Side-chain replacements in a nanobody against a DUF1904 domain-containing protein

The target was a DUF1904 domain-containing protein from Gammaproteobacteria, with the sequence: MPHLRISGMERQHIMHMSTALIDTLARLVECPRDHFTIELQHTEFIFDDEMDANGYPMVEVLWFARDKLIQDEVATQITDAIRAQLANDDIDIGVRFTPLSQRDYYENGRHF

The starting nanobody, numbered sequentially rather than by an antibody scheme, was: EVQLVESGGGLVQAGGSLRLSCVASGIDLSDHWIAWYRQPPGNERDWVATILLESTGYADSVKGRFTVSRDNAKNTLYLQMNSLEPEDTATYYCWDSKVPIWGQGTLVTVSS

Predicted starting complex, target first:
Amino acid sequence: MPHLRISGMERQHIMHMSTALIDTLARLVECPRDHFTIELQHTEFIFDDEMDANGYPMVEVLWFARDKLIQDEVATQITDAIRAQLANDDIDIGVRFTPLSQRDYYENGRHF
Amino acid sequence: EVQLVESGGGLVQAGGSLRLSCVASGIDLSDHWIAWYRQPPGNERDWVATILLESTGYADSVKGRFTVSRDNAKNTLYLQMNSLEPEDTATYYCWDSKVPIWGQGTLVTVSS
């Protein structure tokens, strides 16, 4: 159910952190591990007629929302996981949440 | 003062084993994302392994040969390195991304 959409990171970094990240998020959200999906979005950052300037990791969490305390902890764990995987403590890491509604989210042609 | 101190490096023959330690002071590591990195001579730091609680992740080049673990009573992270190869020669660092802080490193040299 929780779907993580990740941009601004290389494939290998995401793969390497994915097991520990899903373990942690499954505990926090109290979902089975197999409800989680991680999607890499290939993006290009552009600034002032140049490529890759000022790019940074961005994670969008598409989920049936939990309370704010859980959301804050999920954001913290995603941030910590990414920073552990990168040897760079100077970059920004963005995490945003997109709540799904049962009426507007369909799987296999049916909504919840 | 927060410190991470690595130890256990040294000279070892190919095929041999070493266990590295990372001892923390001034912080409790038990619920932090901690990673091992290594820096081969003349190269950049490469990610080796990450641990959060009981969850772990490993670089492809070390899977099956290296094991990360922690002893929370000693506030210590371990890296067990088996079947060492000359390509494993590097300075090994532990990294706590939440502080953030690097250790000073411990040198491992694997001779053929």

All structures and binding outcomes described here were predicted by computation, and none came from an assay.

The first trial, S55N in the binder's CDR2, was predicted to weaken binding greatly. The serine had rested against target A20 and D23 and formed a hydrogen bond to D23. With the larger amide in its place, the nanobody could not be positioned reliably, so no new contacts could be assigned. The starting design remained the incumbent, the best design so far.

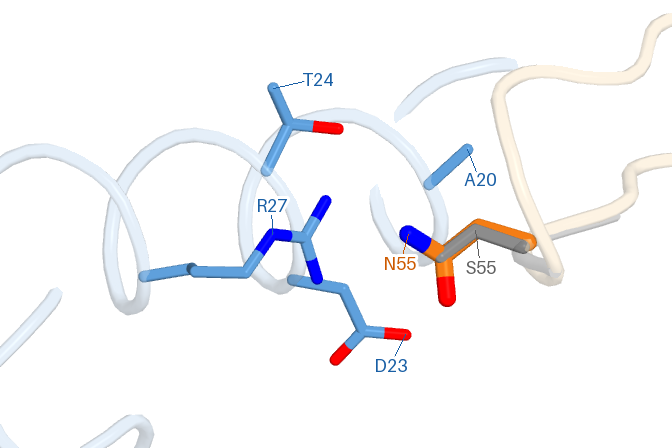
S55N beside target A20, D23, T24 and R27, with the old side chain in gray, the new one in orange and target residues in blue. Throughout, dashed lines are the polar contacts of just the one model drawn; the text follows the consensus of the predictions, so the two can differ.

The second trial made the CDR1 replacement W33Y, which the calculation strongly disfavored. Tryptophan had lain across target A20, L21, D80 and A81 while hydrogen-bonding to Q77. The tyrosine variant had no dependable binding mode, which suggested that a smaller aromatic ring could not span this helical surface.

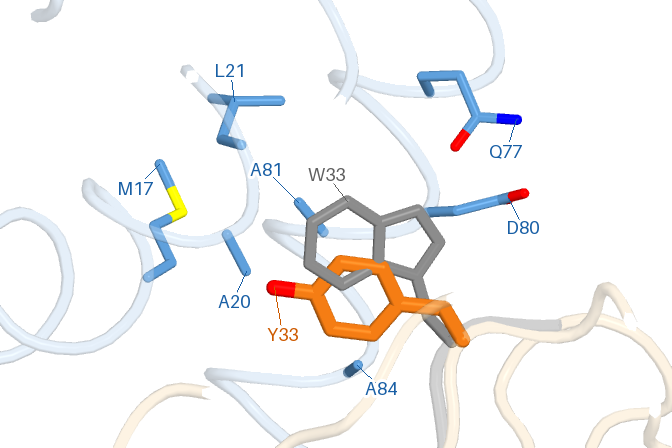
W33Y with target M17, A20, L21, Q77, D80, A81 and A84.

With S97I in CDR3, the third trial, predicted binding was much weaker. The serine had hydrogen-bonded to the backbone of target D80 and sat against R83 and A84, whereas the variant's placement was uncertain. So close to a helix backbone, there was probably too little room for a branched side chain.

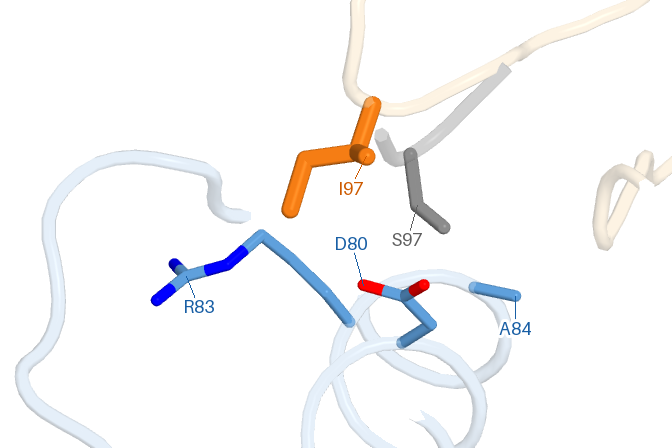
S97I overlaid on the incumbent's pose, with target D80, R83 and A84.

In the fourth trial, W33H, the modelled interface deteriorated sharply. Histidine can offer a ring NH, as tryptophan had to target Q77, yet no convincing complex emerged. The ability to donate a hydrogen bond appeared insufficient without the broad indole surface.

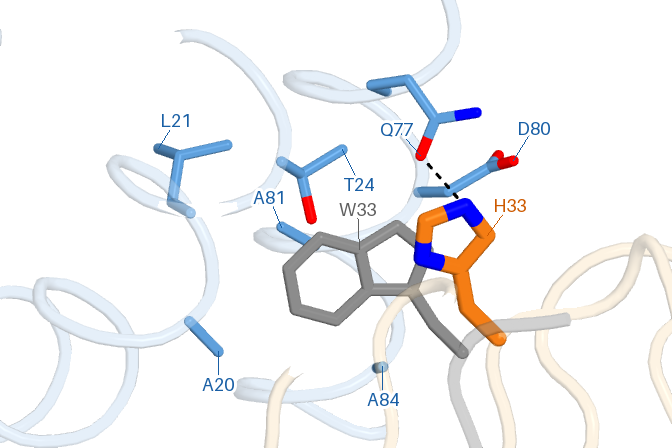
W33H among target A20, L21, T24, Q77, D80, A81 and A84.

The fifth trial, S97Q, was also heavily disfavored by the calculation. Glutamine is polar like serine, but the fit against target D80, R83 and A84 gave way to an ill-defined arrangement. This pointed to size, more than polarity, as the likely difficulty.

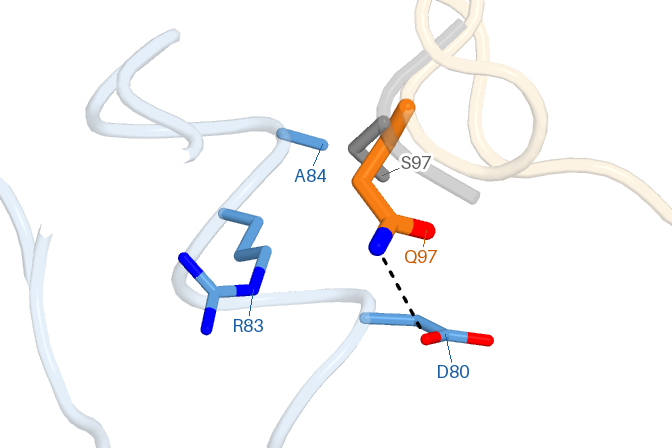
S97Q next to target D80, R83 and A84.

Predicted binding was weaker after S55L, the sixth trial. Leucine still lay against target A20 and D23, but it had no hydroxyl with which to keep the hydrogen bond to D23. Extra nonpolar surface seemed a poor exchange beside a carboxylate.

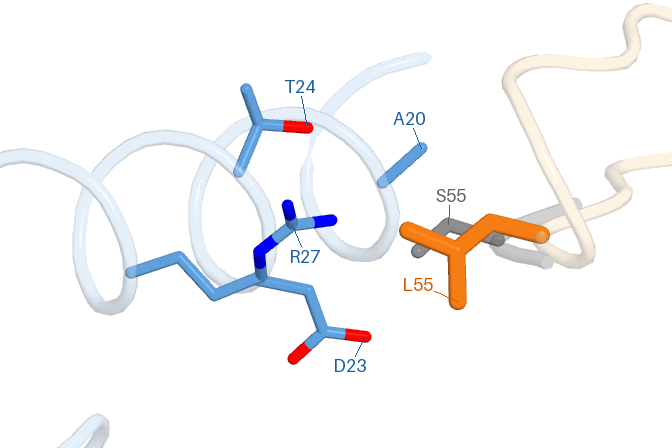
S55L with target A20, D23, T24 and R27.

The seventh trial introduced W33R and was predicted to weaken binding severely. The tryptophan's contacts, reaching from target A20 to A81, had no trustworthy counterpart in the variant. Although arginine could in principle pair with target D80, a flexible, charged chain was presumably no substitute for a rigid ring over alanine and leucine.

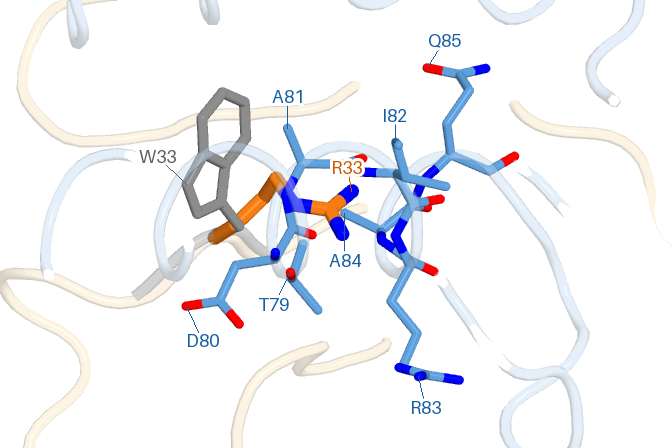
W33R overlaid on the incumbent's pose, with target residues T79 through Q85.

The calculation disfavored the eighth trial, S55D. Aspartate preserved the contacts with target A20 and D23 but lost the hydrogen bond and brought its negative charge close to that of D23. Repulsion between the carboxylates probably contributed to the loss.

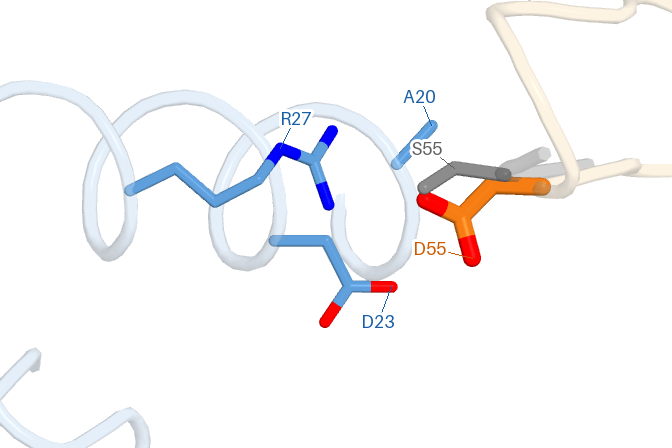
S55D beside target A20, D23 and R27.

The ninth trial, Y58E in CDR2, left predicted binding essentially unchanged and was not retained. Tyrosine and glutamate each only grazed target H16, which may explain why so large a change in chemistry mattered so little.

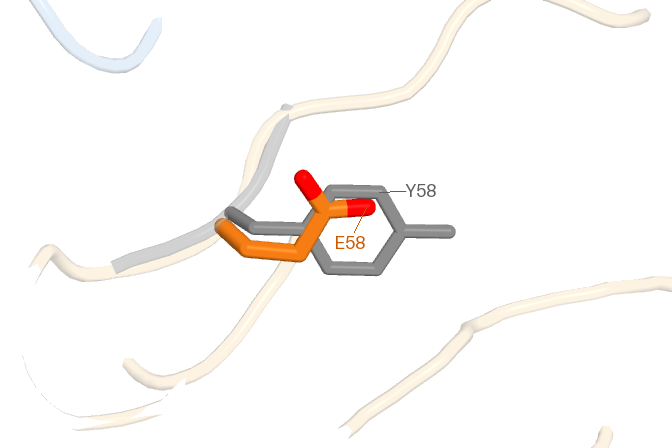
Y58E, with no target residue near enough to be drawn.

With S55P, the tenth trial, the modelled interface deteriorated greatly. Proline gave up the serine's contacts with target A20 and D23 and found no stable partner. Binder T56 newly met target A20, and binder K98 settled against target D80, but these gains did not compensate. Besides lacking a hydroxyl, proline restricts the backbone and may have reshaped the loop.

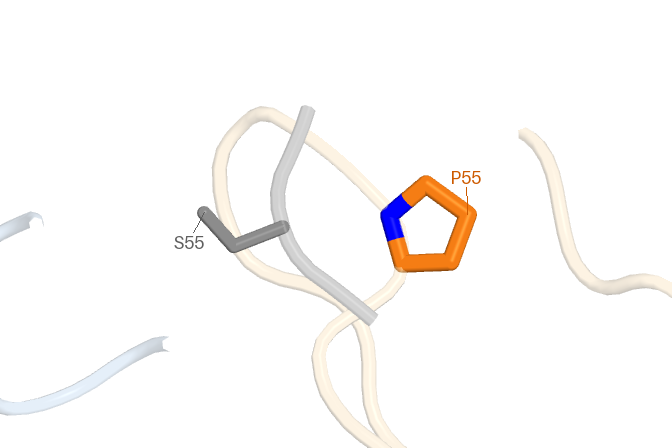
S55P, with the earlier binder overlaid on the new pose and no target residue near enough to be drawn.

In the eleventh trial, S97E made predicted binding far weaker. The serine's hydrogen bond to the target backbone was replaced by no contact that could be assigned with confidence. Glutamate probably met the same shortage of space as isoleucine and glutamine, with the possible added cost of a negative charge near target D80.

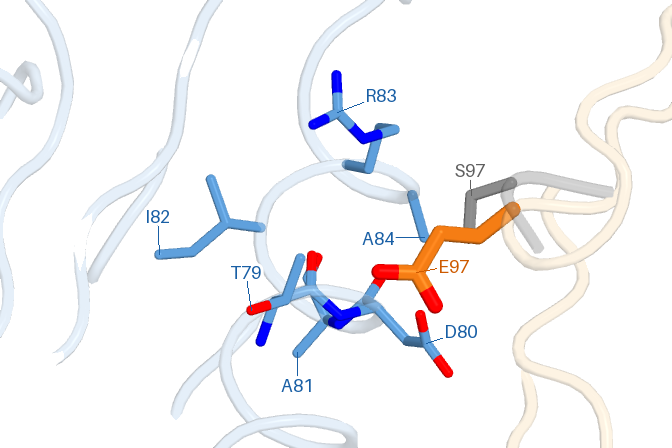
S97E overlaid on the incumbent's pose, with target residues T79 through A84.

The twelfth trial, S97A, was predicted to strengthen binding, and this variant became the incumbent. Alanine stayed against target R83 and A84 while giving up the hydrogen bond to the D80 backbone, so that bond was dispensable in the model. A methyl group may have fitted the tight space without the cost of stripping water from a hydroxyl.

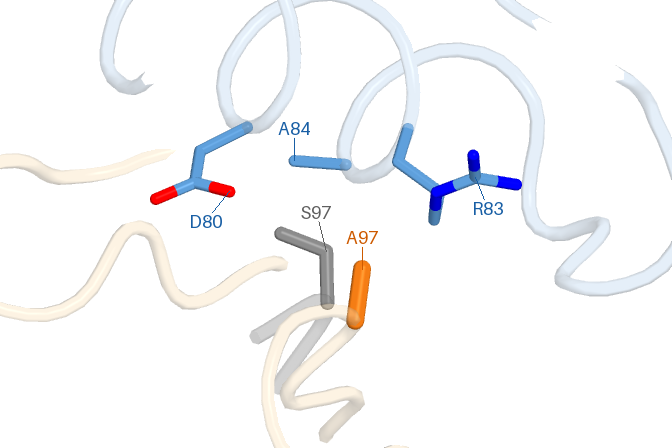
S97A next to target D80, R83 and A84.

The thirteenth trial added L53I in CDR2 to the S97A design, with no appreciable effect on predicted binding. Both isomers made only glancing contact with target R27, as might be expected at the rim of the interface. Binder W33 gained a contact with target T24, but this brought no evident benefit, and the replacement was not kept.

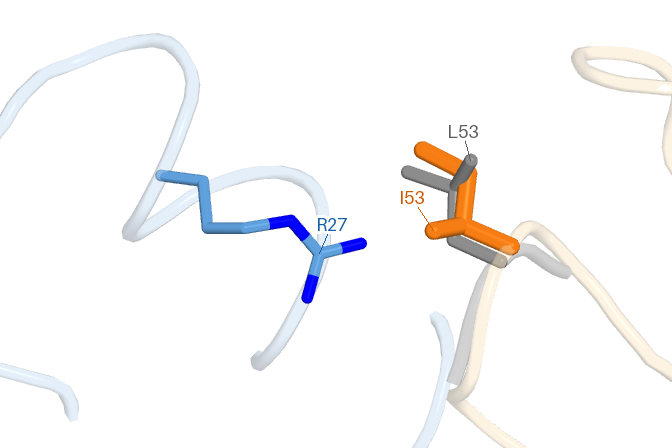
L53I near target R27.

In the fourteenth trial, L52H in CDR2, the modelled interface improved. Leucine had simply leaned on target T24, whereas histidine kept that contact and hydrogen-bonded to both T24 and Q77. With its two ring nitrogens, imidazole plausibly suited these polar neighbors better than a hydrocarbon did. Binder W33 also reached target T24, although the same contact had accompanied L53I without benefit. The incumbent now carried both S97A and L52H.

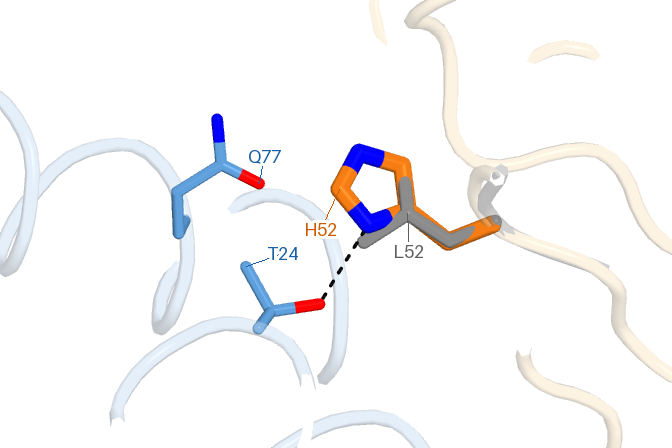
L52H with target T24 and Q77.

Against this incumbent, the fifteenth trial, S55T, was disfavored by the calculation. Threonine retained the hydrogen bond to target D23 and the contact with A20, but its other packing shifted from D23 to T19. Keeping the hydroxyl was therefore not enough, and the added methyl group may have disturbed the close fit of serine.

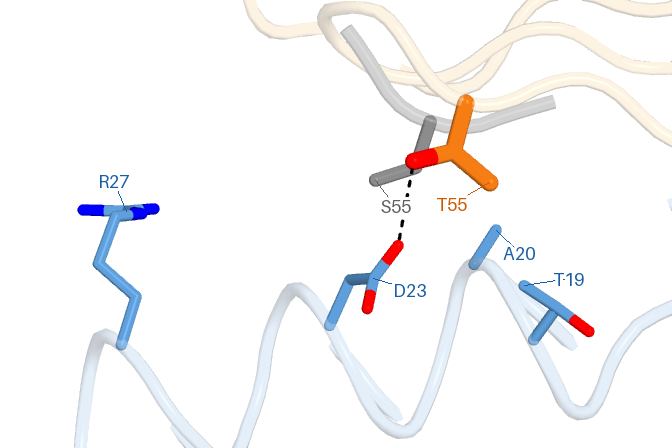
S55T beside target T19, A20, D23 and R27.

The sixteenth trial repeated S55N, now alongside S97A and L52H, and predicted binding was weaker than the incumbent's. This time the complex was interpretable: asparagine lay against target A20 and D23 but hydrogen-bonded to T24 instead of D23, apparently an inferior arrangement. The loss was smaller than in the first trial, a difference that could not be credited to either retained replacement alone.

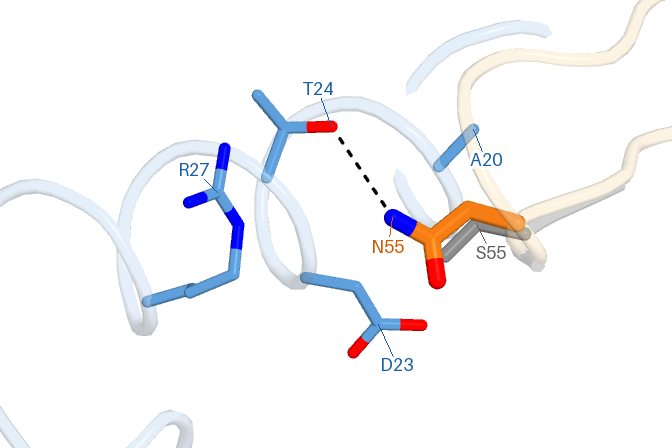
S55N with target A20, D23, T24 and R27.

The seventeenth trial, A97I, was predicted to weaken binding greatly. Alanine had fitted against target R83 and A84, but with isoleucine the nanobody again lacked a credible position on the target. The apparent limit on size at this position had persisted.

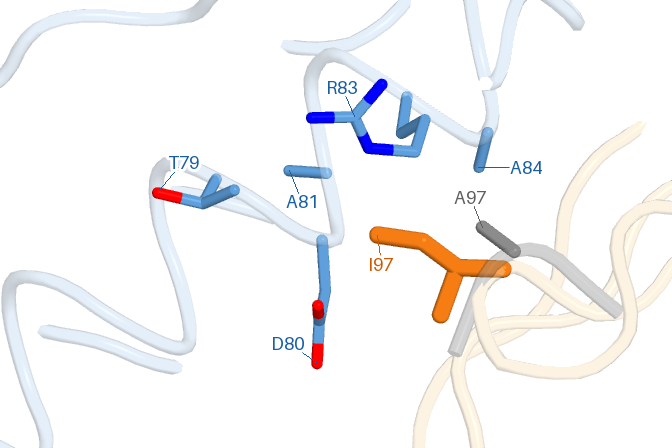
A97I overlaid on the incumbent's pose, with target T79, D80, A81, R83 and A84.

The best design overall thus carried L52H and S97A. Its interface was modelled with confidence, and its predicted binding was much stronger than that of the starting nanobody. Its sequence was: EVQLVESGGGLVQAGGSLRLSCVASGIDLSDHWIAWYRQPPGNERDWVATIHLESTGYADSVKGRFTVSRDNAKNTLYLQMNSLEPEDTATYYCWDAKVPIWGQGTLVTVSS

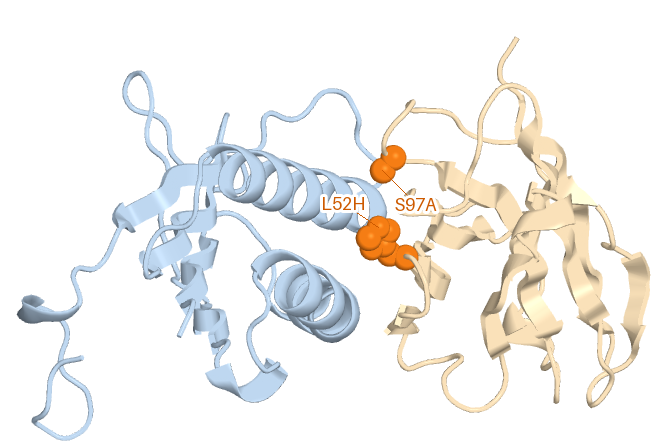
The whole final complex, with the target in pale blue, the binder in pale orange and the side chains introduced by L52H and S97A as orange spheres.

Taken together, the predictions favored a binder that covered the target's helical surface with one broad aromatic side chain, supported by closely fitted smaller ones. Binder W33 lay over target A20, L21, T24, D80 and A81 and hydrogen-bonded to Q77. Beside it, histidine was preferred to leucine at binder position 52, probably because it could bond to target T24 and Q77. Position 55 was best served by serine, which combined small size with a hydrogen bond to target D23, and position 97 by alanine, set close against target R83 and A84.

Other binder residues completed the modelled interface, although their preferences were never tested. In CDR3, K98 formed a salt bridge with target D80, W95 bonded to the backbone of target R83 and lay against A84 and A87, and P100 met target D89. In the framework, Y37 bonded to the backbone of target A84, Q85 and A87, W47 covered target H16 and Q85, D60 bonded to target H16, and W102 rested on target A87.

The calculations argued against exchanging the binder's W33 for tyrosine, histidine or arginine, against a larger, acidic or backbone-restricting residue at position 55, and against bulk at position 97, whether nonpolar, polar or charged. The peripheral binder positions 53 and 58 each tolerated the one replacement tried, but neither offered a predicted gain.